# Nanobody variants against ribulose-phosphate 3-epimerase

Target, ribulose-phosphate 3-epimerase: MYLIAPSILSADFARLGEEVTRVLASGADWIHFDVMDNHFVPNLTIGPAVAAALKPYLGRPQGGRALLDVHLMVQPVDALVEAFAAAGADLISFHPEASLHVDRTLQLIRTAGCKTGLAFNPATPLEVLEYVIDKVDLVLVMSVNPGFGGQSFLDAALLKLERARRLIDASGRDIRLEVDGGIKIGNIQRAAAAARPRPPPRARRTQGQPPRRAPRRPESRPLTVRTP

Starting nanobody: EVQLLESGGGEVQPGGSLRLSCAASGFTISDYKMSWYRQAPGKQREWVSTIIGFGGTAYAESVKGRFTISRDNAKNTLYLQMSSLRAEDTAVYYCATEAVPDSWDYDDDEGTYWGQGTLVTVKP

All structures and effects on binding were computed, not measured.

## 1. A58M

Ala58, in the nanobody's CDR2, rested against target Ala86. Methionine here was predicted to destabilize the complex, so the starting design remained the parent. The variant could not be placed reliably on the target; perhaps the longer side chain lacked room beside the helix bearing Ala86.

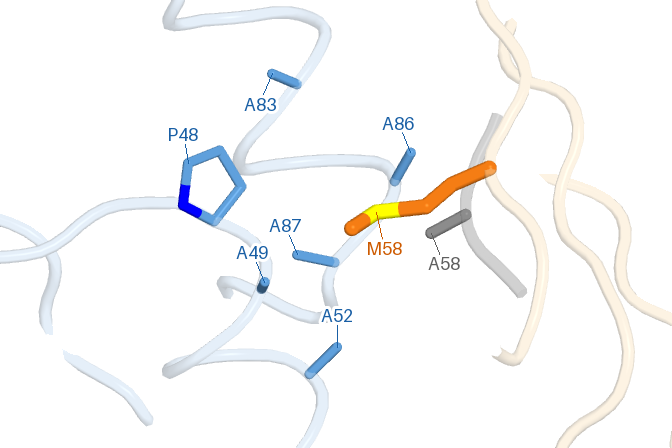
A58M near target Ala86 and Ala87, with the old side chain gray, the new one orange and target residues blue. In every panel, a dashed line is a polar contact in that particular model; the discussion ignores those that don't recur across predictions.

## 2. K33W+F54G+P101K+D107F

In CDR1, Lys33 hydrogen-bonded to the backbone of target Ala85 and Ala89 and touched Gly113. Phe54 in CDR2 lay against target Leu108 and Thr111. In CDR3, the Pro101 backbone hydrogen-bonded to target Lys115, and Asp107 formed a salt bridge with target Arg216.

The variant was predicted to bind far worse. It gave no dependable structure, and the four replacements could not be judged separately.

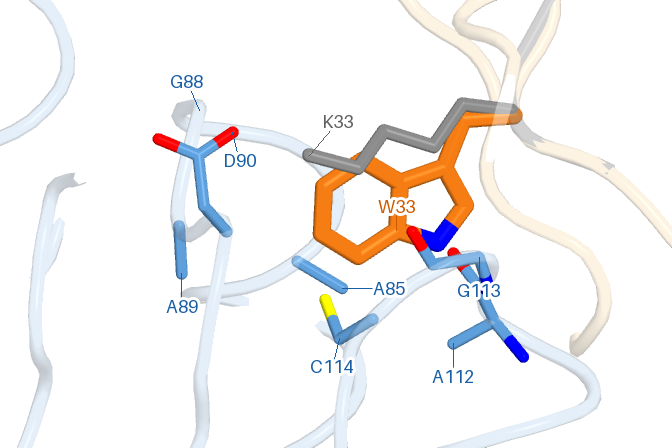
K33W overlaid on the parent's pose, near target Ala85, Ala89 and Gly113.

## 3. K33L

Leucine replaced the nanobody lysine that reached the backbone of target Ala85 and Ala89. This alone was predicted to destabilize the complex greatly. The new contacts were uncertain, but leucine cannot donate side-chain hydrogen bonds to backbone carbonyls, so losing the lysine's amino group was the likely cause.

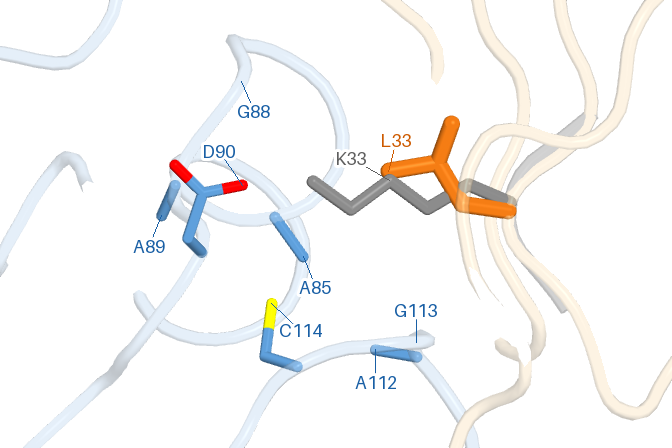
K33L overlaid on the parent's pose, beside target Ala85, Ala89 and Asp90.

## 4. K33Y+F54G

Tyrosine replaced nanobody Lys33, the partner of the target backbone, while glycine removed the ring that met target Leu108 and Thr111. The pair was predicted to bind much worse, and no clear binding mode emerged. Tyrosine can donate a hydrogen bond, but its rigid, neutral side chain probably substituted poorly for a flexible, charged one. F54G may also have contributed.

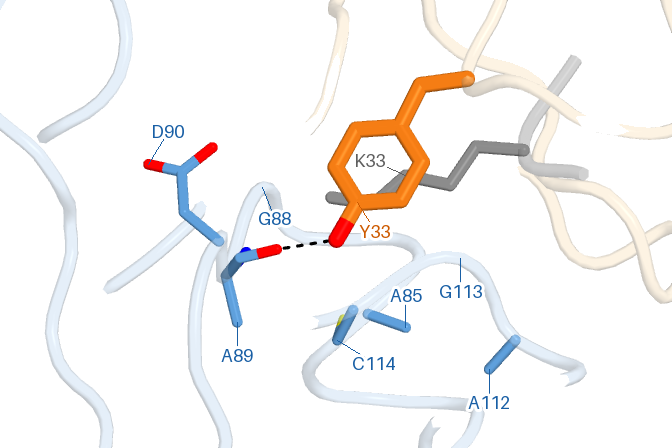
K33Y among target Ala85, Ala89 and Gly113.

## 5. A58G+P101Y

Nanobody Ala58 touched target Ala86, and the Pro101 backbone bonded to target Lys115. Replacing both was predicted to destabilize the complex. The resulting geometry was uncertain. Glycine adds backbone freedom, as does removing proline, so the two loops may have held their binding shapes less well.

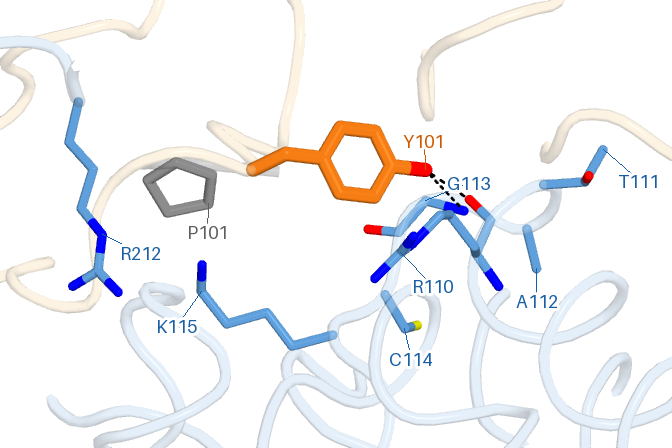
P101Y near target Gly113, Cys114 and Lys115.

## 6. I52K+P101Y+D107Y

Ile52 in CDR2 sat among target Glu82, Ala85, Ala86 and Ala112, while nanobody Pro101 and Asp107 engaged target Lys115 and Arg216, respectively. This variant was predicted to bind far worse and had no trustworthy pose. Burying a lysine's charge against helical alanines was a plausible cost, though it was not tested alone.

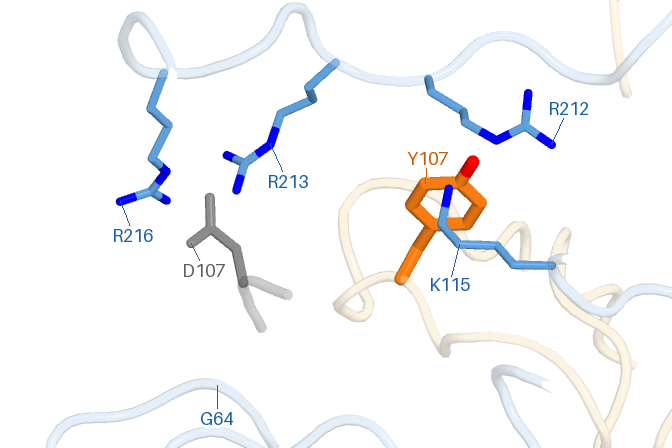
D107Y overlaid on the parent's pose, near target Gly64 and Arg216.

## 7. K33D+I52R+A58F

Nanobody Lys33, Ile52 and Ala58 converged on the target around Ala85 and Ala86. Together, their replacements were predicted to destabilize the complex severely. No contacts could be assigned with confidence. Aspartate would be expected to repel the carbonyls that lysine had bonded to, and arginine and phenylalanine may have crowded the helix.

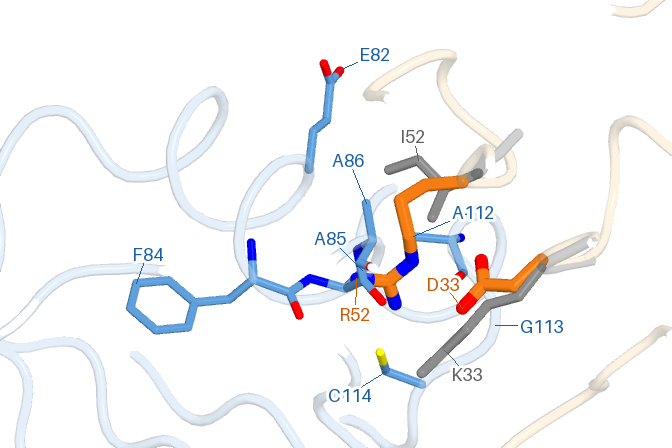
I52R and K33D overlaid on the parent's pose, near target Glu82, Ala85 and Gly113.

## 8. T57V

Thr57 in CDR2 only grazed target Ala86. With valine, similar in shape but lacking the hydroxyl, the nanobody was predicted to bind better, and this variant became the parent.

Val57 made the same marginal contact, while nanobody Asp107 lost its salt bridge to target Arg216. These contacts did not explain the gain.

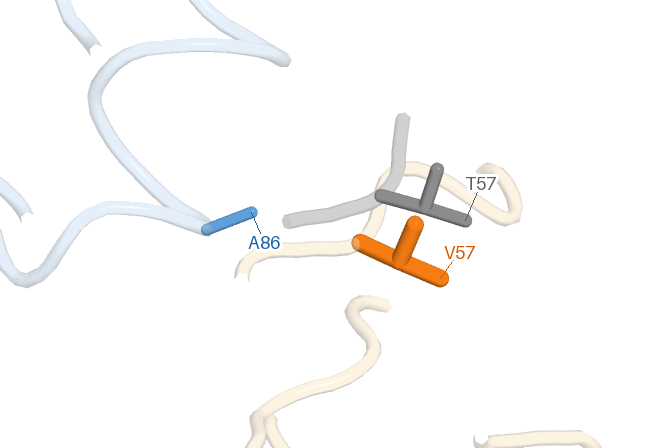
T57V beside target Ala86.

## 9. F54V+V100D+P101Q+W104Y

In the new parent, Phe54 touched target Glu82, Leu108, Thr111 and Ala112. Nanobody Val100 lay along target Gly113 to Lys115, and Pro101 bonded to that lysine. Trp104 in CDR3 nestled among target Trp30, Leu67, Leu91, Lys115, Asp137, Leu138 and Arg176.

The variant was predicted to bind much worse, with no reliable placement. Tyrosine may have underfilled the largely hydrophobic tryptophan site, although any of the replacements could have contributed.

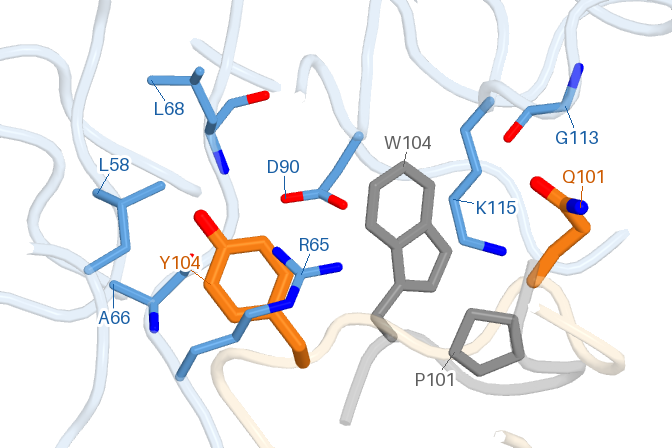
W104Y and P101Q overlaid on the parent's pose, near target Arg65, Asp90 and Lys115.

## 10. F54V+V57T+A58N+V100E

Nanobody Phe54 contacted the target patch around Glu82 and Leu108, Val57 and Ala58 lay by target Ala86, and Val100 met target Gly113 to Lys115. Changing all four was predicted to destabilize the complex strongly. The new interface could not be defined. Lost nonpolar contact was one possible cause, and the set also undid the favorable T57V.

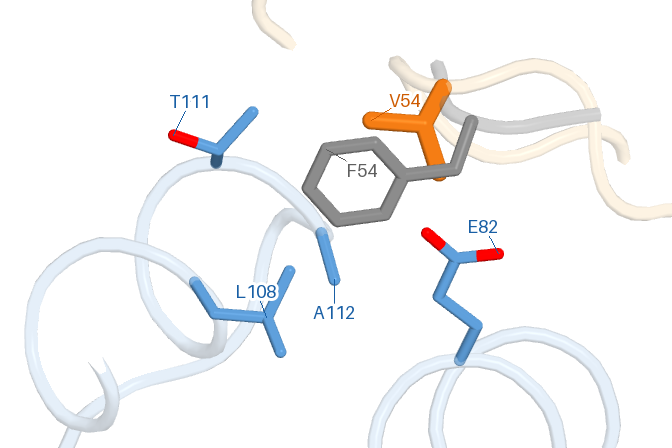
F54V with target Glu82, Leu108, Thr111 and Ala112.

## 11. K33W+I52K+D107F

The parent's Lys33 bonded to the target backbone, Ile52 leaned on target Glu82, Ala85 and Ala86, and Asp107 now paired with target Arg60. The variant was predicted to bind far worse. Its pose was unresolved, but the result matched every earlier replacement of Lys33, consistent with a need for that side chain's hydrogen bonds.

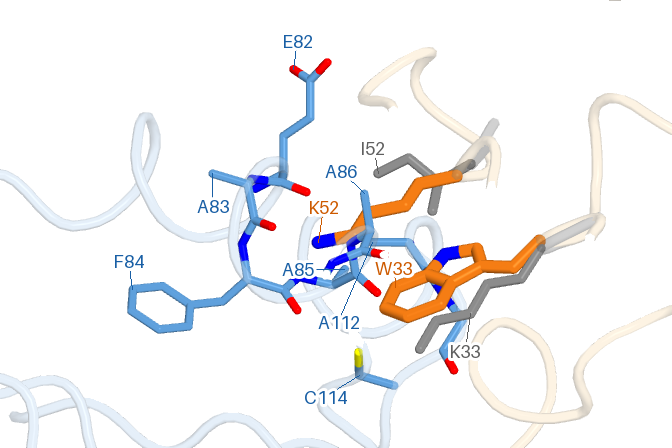
K33W and I52K overlaid on the parent's pose, near target Glu82, Ala85 and Ala86.

## 12. I52E+F54N+A58L+V100E

Nanobody Ile52, Phe54 and Ala58 lined the target helix from Glu82 to Ala86, and Val100 touched target Gly113 to Lys115. These replacements were predicted to destabilize the complex greatly, leaving no credible pose. Glutamate at position 52 may have been repelled by target Glu82, and leucine may have been too bulky at 58.

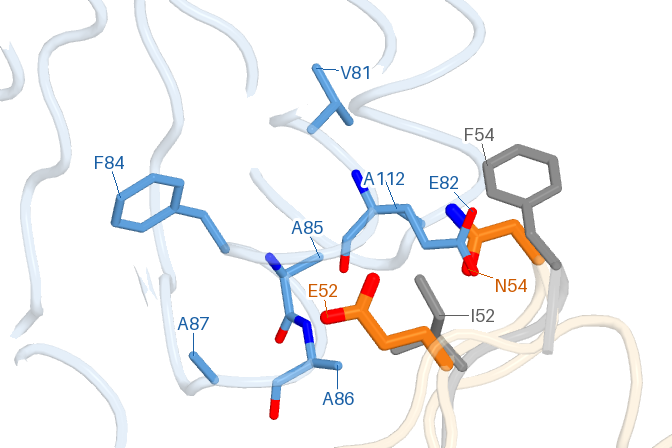
I52E and F54N overlaid on the parent's pose, near target Glu82, Ala86 and Ala112.

## 13. F54T+G56S

The nanobody's Phe54 ring lay against target Glu82, Leu108, Thr111 and Ala112, while Gly56 hydrogen-bonded to Glu82 through its backbone. The variant was predicted to bind far better and became the parent.

Thr54 and Ser56 both touched and hydrogen-bonded to target Glu82. Nanobody Ile52 also regained contact with target Ala112, and Asp107 settled against target Arg60. Small hydroxyl side chains probably suited the carboxylate better than an aromatic ring did, though neither replacement could be credited alone.

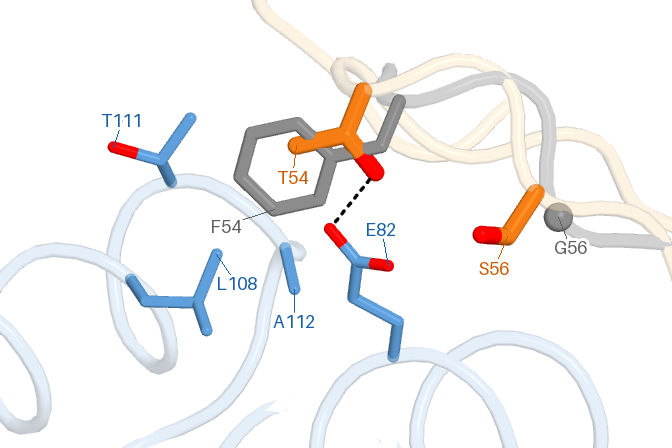
F54T and G56S with target Glu82, Leu108, Thr111 and Ala112.

## 14. T54N+S56K+D102Q+D109T

Nanobody Thr54 and Ser56 bonded to target Glu82. In CDR3, Asp102 only brushed target Lys115, and Asp109 had no lasting partner. The combination was predicted to destabilize the complex substantially.

Asn54 kept a hydrogen bond to Glu82, whereas Lys56 merely touched it. Nanobody Gln102 and Thr109 stayed peripheral, Lys33 lost contact with target Gly113, and Tyr106 lost its backbone bond to target Arg65 and its contact with Lys115. The cost may therefore have been spread across the interface. Placing a lysine beside a glutamate did not guarantee a salt bridge.

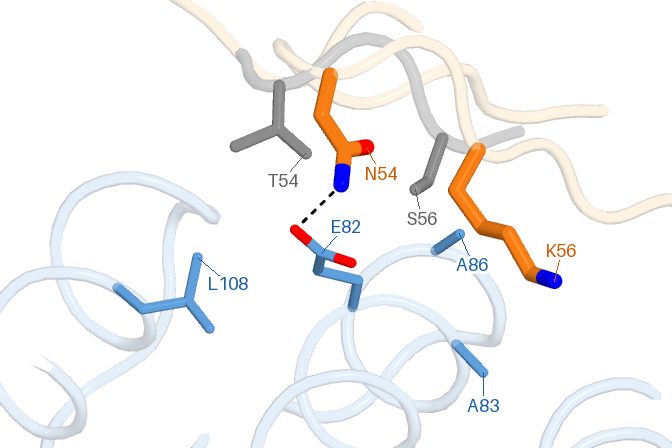
S56K and T54N near target Glu82, Ala83 and Ala86.

## 15. I29F+S56A+V57T+D107Y

Ile29 in CDR1 had no persistent target contact. Nanobody Ser56 bonded to target Glu82, and Val57 skimmed target Ala86. Nanobody Asp107 formed a salt bridge with target Arg60 and a backbone bond with Gly64. Predicted to bind better, this variant became the parent.

Tyr107 bonded through its backbone to target Arg60, hydrogen-bonded to Arg65 and Asp90, and lay against Arg65. The nanobody's Trp104 backbone gained a bond to target Trp30. Ala56 still touched target Glu82 but without a hydrogen bond, and nanobody Tyr106 lost its backbone bond to Arg65 and its contact with Lys115. Phe29 and Thr57 added no contacts. The tyrosine's network may have outweighed the losses, but its effect was not isolated.

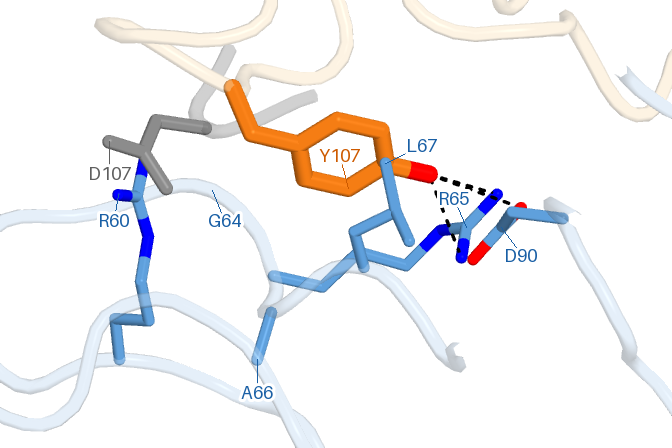
D107Y among target Arg60, Gly64, Arg65 and Asp90.

## 16. A99I+V100R+D105E

In CDR3, Ala99 had no steady partner and Val100 touched target Lys115. Nanobody Asp105 bonded through its backbone to target Arg221 but sat near the like charge of Glu219. The replacements were predicted to stabilize the complex and were kept.

Glu105 formed a salt bridge with target Arg221 and rested against Leu3, while Ile99 and Arg100 made no lasting target contact. Nanobody Glu98 gained a salt bridge to target Arg65, though it also approached the negative Asp90. Glutamate's extra methylene at 105 plausibly let it reach a better charge partner, but the other replacements may have helped by reshaping the loop.

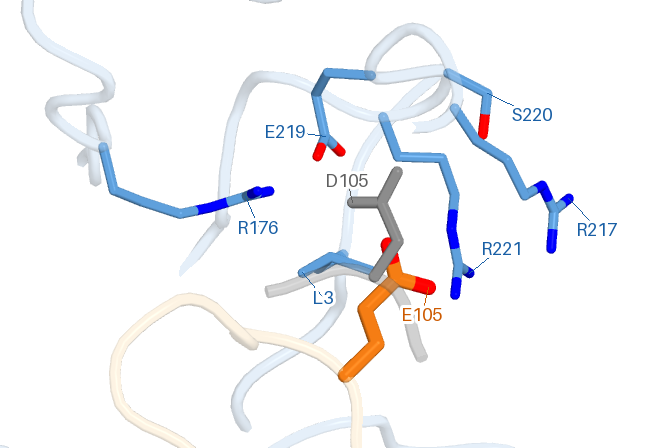
D105E near target Leu3, Glu219 and Arg221.

## The best design and what the target favors

Variant 16 was the best overall and was predicted to bind far better than the start, with a confidently modelled interface. It carried I29F+F54T+G56A+A99I+V100R+D105E+D107Y, position 57 having returned to threonine.

Final sequence: EVQLLESGGGEVQPGGSLRLSCAASGFTFSDYKMSWYRQAPGKQREWVSTIIGTGATAYAESVKGRFTISRDNAKNTLYLQMSSLRAEDTAVYYCATEIRPDSWEYYDDEGTYWGQGTLVTVKP

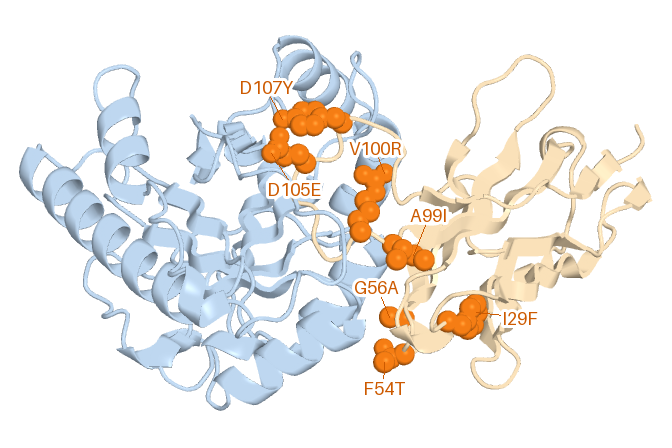
The final complex, with the target pale blue, the nanobody pale orange and side chains that differ from the start as orange spheres.

The predictions favored keeping nanobody Lys33 to bond with the backbone of target Ala85 and Ala89, and nonpolar Ile52 and small Ala58 against target Ala86. Trp104 supplied a large aromatic ring among target Trp30, Leu91 and Leu138, and framework Trp47, never varied, met target Ala52 and Lys55.

Around that core, they favored small residues at 54 and 56, with a hydrogen-bond donor facing target Glu82, and glutamates at 98 and 105 for target Arg65 and Arg221. Tyr107 belonged to a favorable set, although it was not among the final model's main contacts.

The clearest things to avoid were losing Lys33 and putting a long side chain at 58. Charged residues at 52, acidic residues at 100 and replacements of Pro101 appeared only in variants predicted to bind worse, but always alongside other changes, so those cautions were less certain.